# Designing a minibinder against a clostridial 5'-deoxynucleotidase

The binder covers a mostly helical surface of a 5'-deoxynucleotidase from Clostridia, where exposed hydrophobic side chains lie among acidic and basic ones. All structures and binding outcomes here come from computation, and none has been measured.

Target sequence: MHSDKNTAEREGREATNFFAMLHRMRYINRWSLMKNTETENIMEHSYEVAVIAHALALIRCEYFSKDRLCPDPDKVAVMALYHDLPEIMTGDMPTPVKYATKEMRESYGVVEHEAAVKLLAMLPESLQGYYKSLILPDSTDKEIFEINRLVKAADRFGAYIKCLDELKSGNKEFKNAMLGVRIRLEQMDMPEIEWFMENVIPAYSKTLDELDGSVPE

Starting binder, 70 residues: SERKAIRELLAKLLYLKKNDFAAYKKAKKDYEESKKDEGNEIIDAIFEFIGDDEDDIDEEDLEFISRVLR

Predicted structure:
């Protein structure tokens, strides 16, 4: 038997809470220390980061793969969907607070790991291994290292785009945040970041009519 | 390109901060005094990113310096 009907019935006796917990990502807003024109929850953020991480992996694999490890772009996207999972338990902790000291960084990492473990335990045992490989992967794996860098770049682009949106709406409070994120992206020194910044980011300032091209100019 | 110039300036200032903090502080002060009515917002942001704490250069910063300045 494949995984048999007895296992399905046994593991179905307890409600599977994992996905309902993920649904609650919509209640956790980002940028809590800033004046926001529009809110951004971590579910919206995770979707956008997954889309951008997928693109960055494809751009690397297609244009910038010489002498570089090129992880599976689909796996990059799926891992990006879950990158903020611990925030379901912790809330969105502002970066200056989370990383104020070495002791705080280490303690917060333990809290995030424990949150992820608790959430994984809400899955049926037969499914836990699959989700663990996405949420708590082996950090010593070279492919995982590259996936994490691509997801980190995508996360920073998500922040950069949020800042651009707020600035376009007249909210100057995000100017310094935008410049800081820009500098952090440049420090990563990845050619796929440069390509995305040059060839993709400018489109985020266009109107729907400009993007669609279906309305006469 | 502007992006290359940003990376080169960032690496140079991080290198200076690590190896000669007094010179880093002087460079920052000289920039502040020279900008009159027209600051460069990218250069302003680079100095703010690097900060004034002498001991905050991390391993990512060191790897970046090595890549860009070598």

On the target, Leu179 and Ile183 form a nonpolar patch beside Gln187. Glu186, Asp189, Glu194 and Glu198 supply negative charge, while Lys175 and Arg184 supply positive charge. The binder meets this surface with helices 1, 3 and 4. Each variant is compared with the parent sequence, meaning the best design up to that point.

## A45Y

A45Y scores below the parent sequence. Binder Ala45, in helix 3, rests against target Leu179, whereas the tyrosine variant cannot be placed reliably. A methyl group suits close packing, and a phenol ring may be too bulky here.

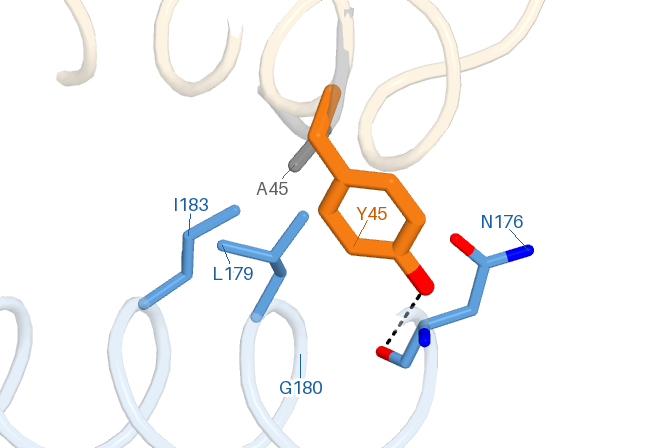
A45Y near target Asn176, Leu179, Gly180 and Ile183, with the old side chain gray, the new one orange and target residues blue. Dashes in these pictures mark polar contacts in a single prediction; the text counts only contacts that most of the models share.

## I57F

I57F comes out behind in the prediction. Binder Ile57 lies in a loop with no consistent target contact, and the variant's binding geometry is uncertain. The contacts do not explain the loss.

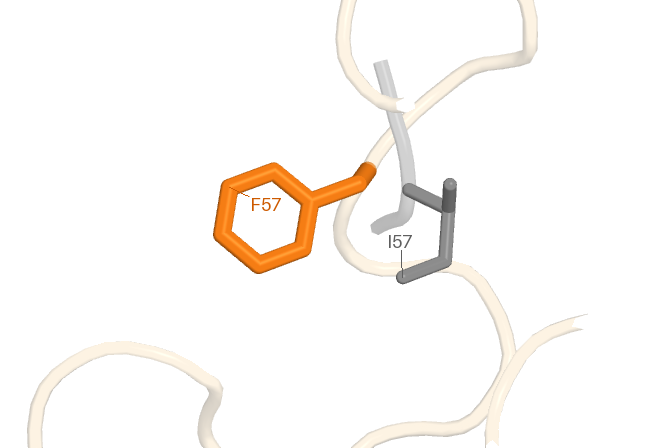
I57F laid onto the earlier design's pose, with no target residue close enough to draw.

## R7Q

R7Q is predicted to be advantageous and enters the parent sequence. In helix 1, binder Arg7 lies against target Glu186 and Asp189, forming salt bridges with them. Gln7 still leans on Glu186, and hydrogen-bonds to its backbone and to Asp189. A well-placed neutral amide can apparently serve this acidic patch, at least with the neighboring Arg3 present.

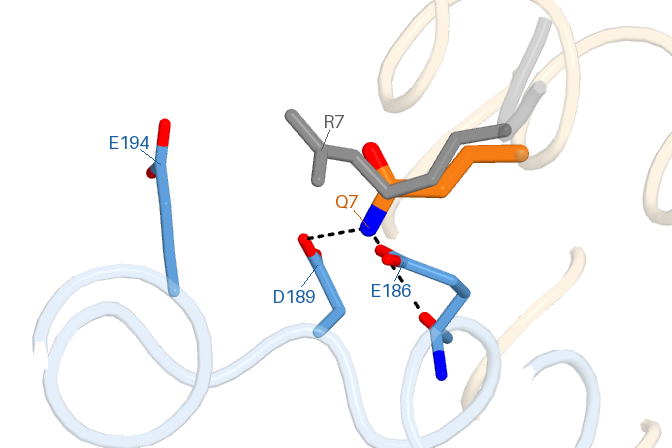
R7Q beside target Glu186, Asp189 and Glu194.

## I6V

The I6V variant scores below its parent. Binder Ile6 presses against target Glu186, and with valine the complex is no longer modelled with confidence. Valine is a carbon shorter and may not reach far enough from helix 1 to keep that packing.

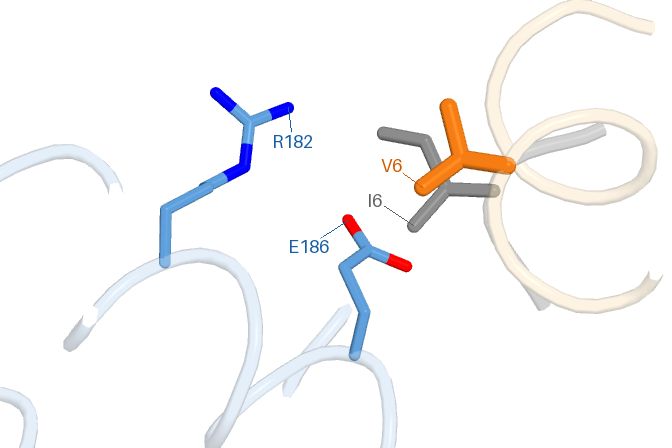
I6V with target Arg182 and Glu186.

## R3K, F64L and R67E

Together, R3K, F64L and R67E come out far behind in the prediction, with no dependable binding arrangement. In the parent, binder Arg3 forms salt bridges with target Asp189 and Glu194. In helix 4, Phe64 covers target Gln187 and Asp189, while Arg67 pairs with Asp189 and hydrogen-bonds to the Met188 backbone.

Leucine offers less flat surface than phenylalanine, and Glu67 could be repelled by Asp189. The variant cannot tell us how much each replacement costs.

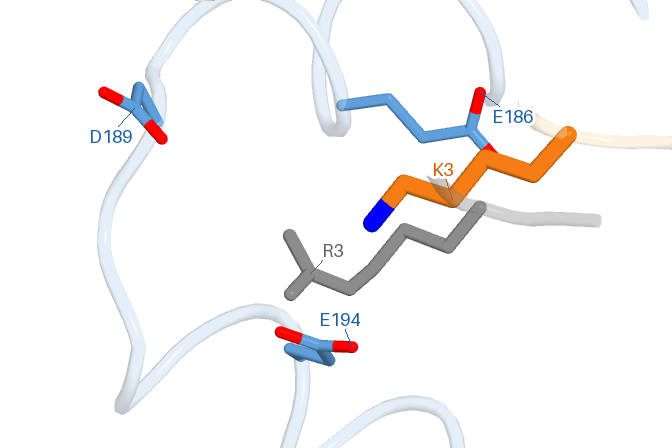
R3K near target Glu186, Asp189 and Glu194.

## L10Y

L10Y is predicted to be very damaging. Binder Leu10 fits against target Ile183 and Gln187, but the tyrosine variant finds no convincing placement. The site probably needs a nonpolar side chain of about leucine's size, and a rigid ring with a hydroxyl tip fits that description poorly.

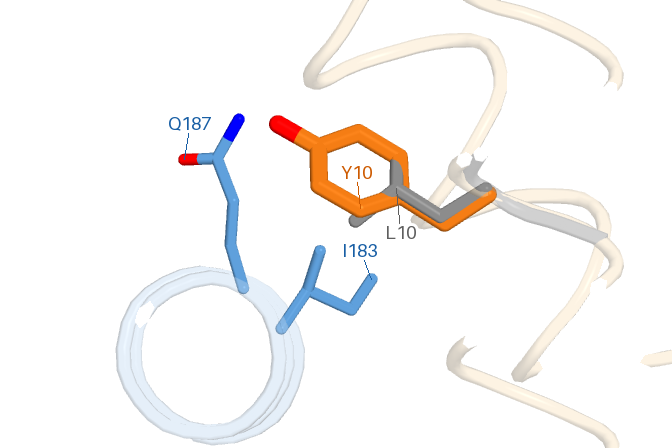
L10Y laid onto the earlier design's pose, next to target Ile183 and Gln187.

## R3K

On its own, R3K scores below the parent sequence. Binder Arg3 packs along target Glu186 and Glu194 in addition to its salt bridges, while the lysine variant's position is unresolved. Keeping a long, positive side chain is evidently not enough, though the contacts do not show why. The drop is milder than when F64L and R67E accompany it, suggesting that one or both add to the cost.

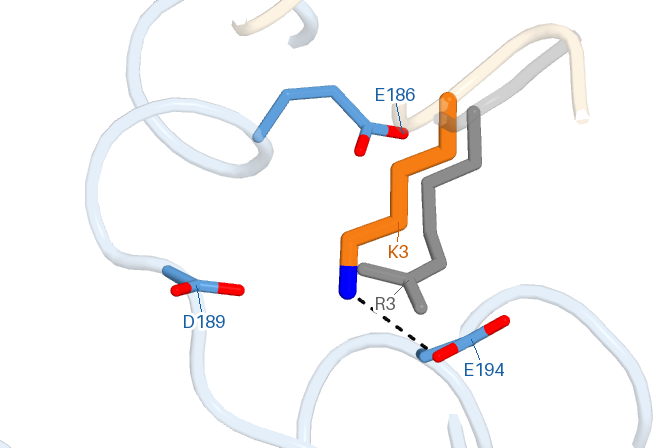
R3K among target Glu186, Asp189 and Glu194.

## R67V

R67V lands far behind in the prediction and yields no trustworthy complex. Binder Arg67 sits near the like charge of target Arg149, but valine removes that possible repulsion along with the bonds to Asp189 and the Met188 backbone. Those bonds seem to matter more. Valine's branching also makes it a poorer helix former.

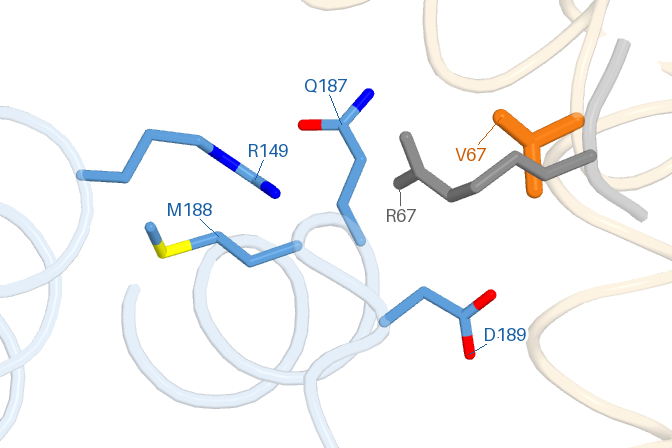
R67V with target Arg149, Gln187, Met188 and Asp189.

## F49V

With F49V, the design scores far below its parent. The ring of binder Phe49, in helix 3, spreads over target Ile183, Arg184 and Gln187. The valine variant is not docked reliably, probably because so small a side chain leaves a gap in the middle of the interface.

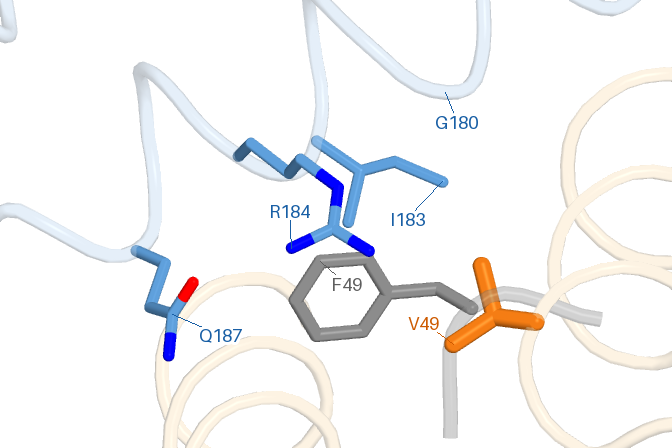
F49V facing target Gly180, Ile183, Arg184 and Gln187.

## L14P

The prediction puts L14P far behind, and its binding mode is unclear. Binder Leu14 only grazes target Gln187, so little direct contact is at stake. Proline lacks the backbone NH needed for helical hydrogen bonding and likely distorts helix 1, which carries Ile6 and Leu10.

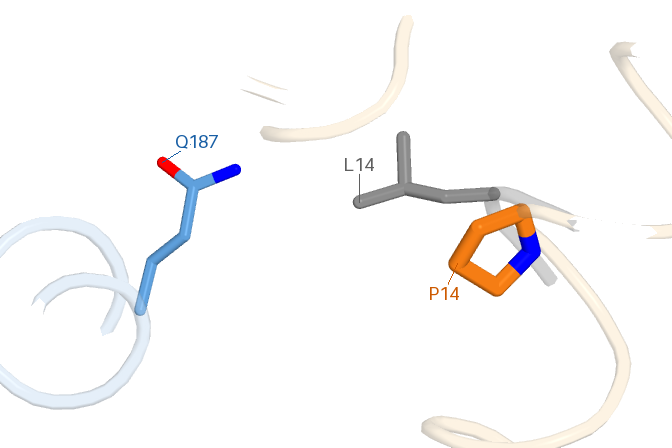
L14P laid onto the earlier design's pose, near target Gln187.

## R67T

R67T is predicted to be damaging, though less so than R67V. Again no firm model of the complex emerges. Threonine can hydrogen-bond, but it is uncharged and probably too short to replace the links from binder Arg67 to target Asp189 and Met188.

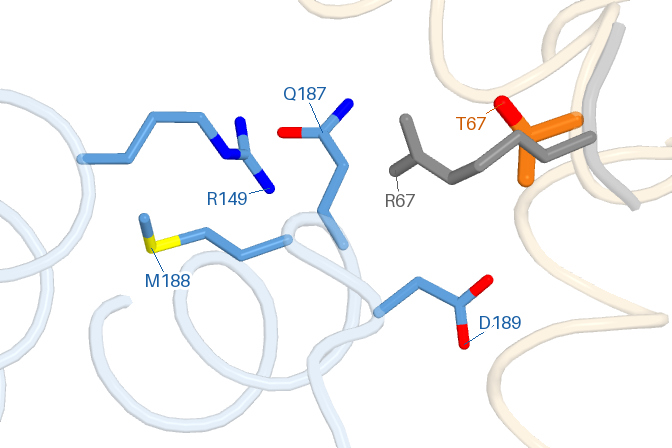
R67T alongside target Arg149, Gln187, Met188 and Asp189.

## R3S

R3S scores far above the parent sequence and is carried forward alongside Gln7. Binder position 3 gives up its salt bridges to target Asp189 and Glu194. Serine instead hydrogen-bonds to Glu186 and stays in contact with Glu194. Nearby, binder Ser1 gains a hydrogen bond to Glu194, and Lys4 gains a salt bridge to it.

A small polar residue may let the start of helix 1 settle against the target so that its neighbors can take part. Lysine, being long, would not offer that room.

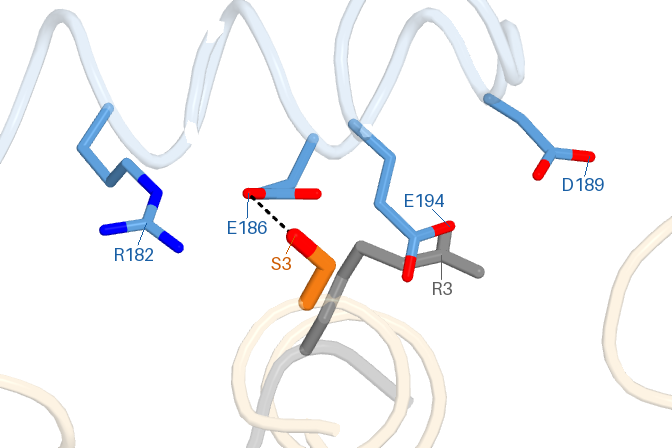
R3S with target Arg182, Glu186, Asp189 and Glu194.

## Q7R, L14Q and R67K

Combining Q7R, L14Q and R67K is predicted to be strongly damaging. Binder Arg7 forms salt bridges with target Glu186, Asp189 and Glu194, and Gln14 turns a glancing contact with Gln187 into a hydrogen bond. However, Lys67 has no lasting target contact, where Arg67 paired with Asp189.

The binder also shifts. Its Ser1 and Ser3 gain hydrogen bonds to target Glu198 and Arg182, respectively, but Lys4 loses Glu194, and Glu60 and Asp61 let go of Gln187. A loosened helix 4 may outweigh the new bonds, although no single replacement can be blamed.

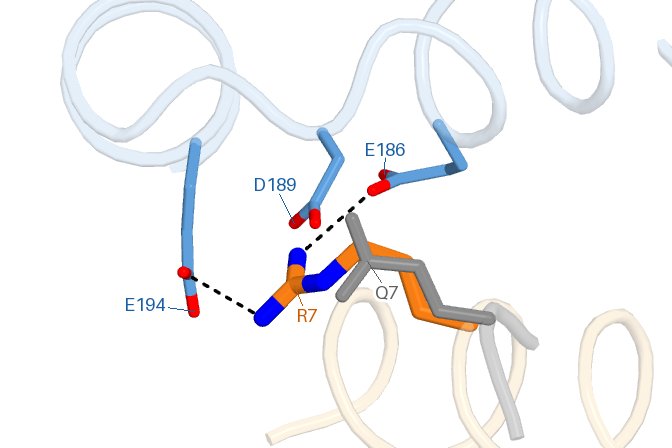
Q7R near target Glu186, Asp189 and Glu194.

## Q7R, I50V and I57F

The set of Q7R, I50V and I57F comes out ahead in the prediction and becomes the parent sequence. Binder Arg7 trades glutamine's hydrogen bonds for salt bridges with target Glu186, Asp189 and Glu194. Positions 50 and 57 make no regular target contact before or after.

Elsewhere, binder Ser3 hydrogen-bonds to target Arg182, Glu41 packs against Lys175, and Asp58 pairs with Arg184. The Lys4 bridge to Glu194 and the packing of Glu60 on Gln187 disappear.

Both Arg7 and Phe57 fared worse in the starting background, so context seems to matter. Arginine may fit better at position 7 once position 3 is small, but the gain belongs to the whole set.

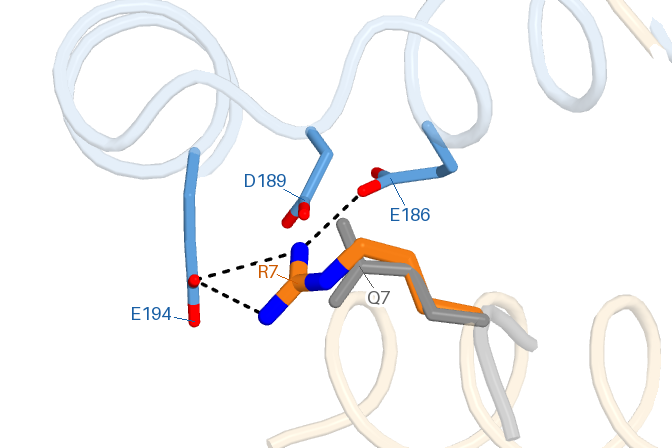
Q7R facing target Glu186, Asp189 and Glu194.

## D61E

D61E scores below the parent. Binder Asp61, in helix 4, forms a salt bridge with target Arg184 and a hydrogen bond with Gln187, whereas Glu61 merely brushes Gln187. The charge is unchanged, so the extra methylene probably moves the carboxylate out of position. Binder Arg67 also stops sitting close to target Arg149, but any relief from repulsion does not compensate.

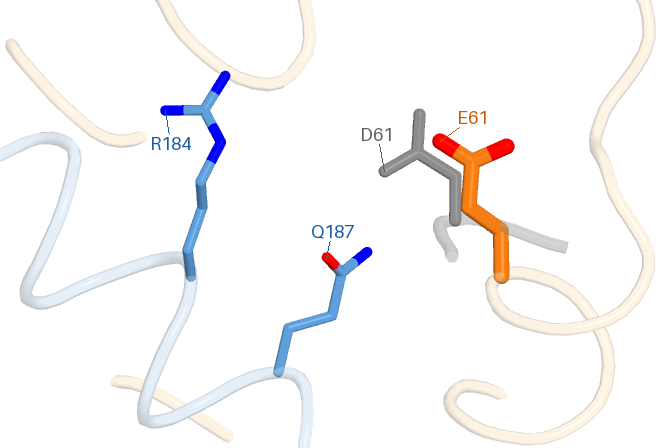
D61E beside target Arg184 and Gln187.

## L10Q

L10Q falls behind in the prediction. Binder Leu10 packs against target Ile183 and Gln187, while glutamine only skims them. Its polar amide is likely a poor partner for Ile183. Together with L10Y, this suggests that both shape and hydrophobicity count here.

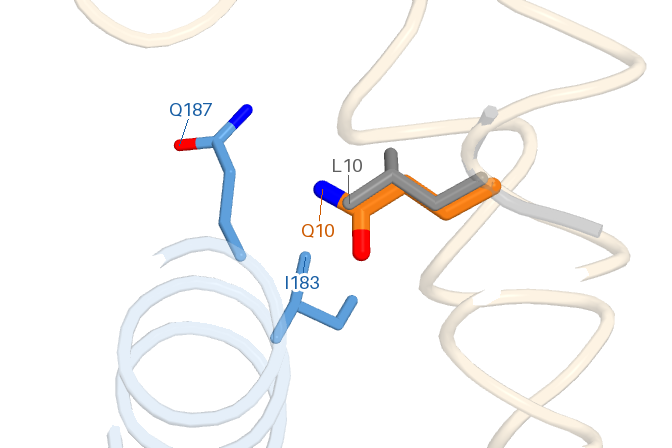
L10Q next to target Ile183 and Gln187.

## The best design

The best design carries R3S, I50V and I57F, with position 7 back at its original arginine. It scores far above the starting binder, and its interface is modelled with confidence.

Final sequence: SESKAIRELLAKLLYLKKNDFAAYKKAKKDYEESKKDEGNEIIDAIFEFVGDDEDDFDEEDLEFISRVLR

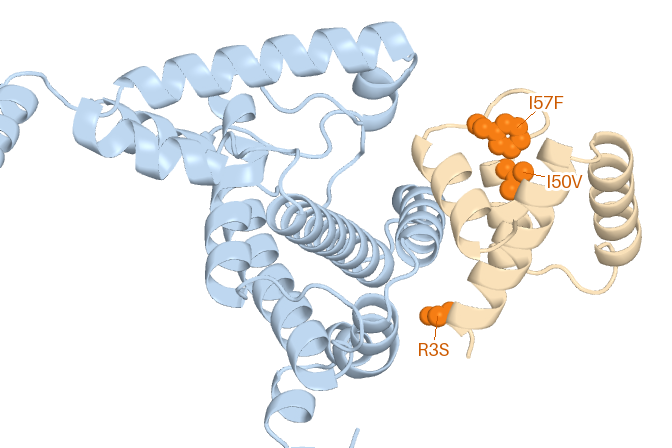
The final complex, with the target pale blue, the binder pale orange and side chains that differ from the start as orange spheres.

## What this target wants from a binder

The predictions favor close nonpolar packing around target Leu179, Ile183 and Gln187: a small Ala45, an aliphatic Leu10 and a broad Phe49 on the binder. Ile42, Ile46 and Phe64 also pack there, though none was tested alone. Binder Ile6 supplies reach toward target Arg182 and Glu186.

At the target's acidic patch, they favor a small, polar Ser3. Position 7 needs a hydrogen-bond donor, with glutamine or arginine preferred according to the rest of the sequence. Arginine is favored at position 67, where it ends up bonding to the target's Gln187 backbone. Opposite target Arg184, the short Asp61 is preferred, with binder Asp58 and Glu60 adding salt bridges.

The predictions disfavor tyrosine at binder positions 10 and 45, glutamine at 10, valine at 6 and 49, short branched residues at 67, and proline within helix 1. Even the charge-preserving R3K and D61E lose ground, so side-chain length and geometry deserve as much attention as charge.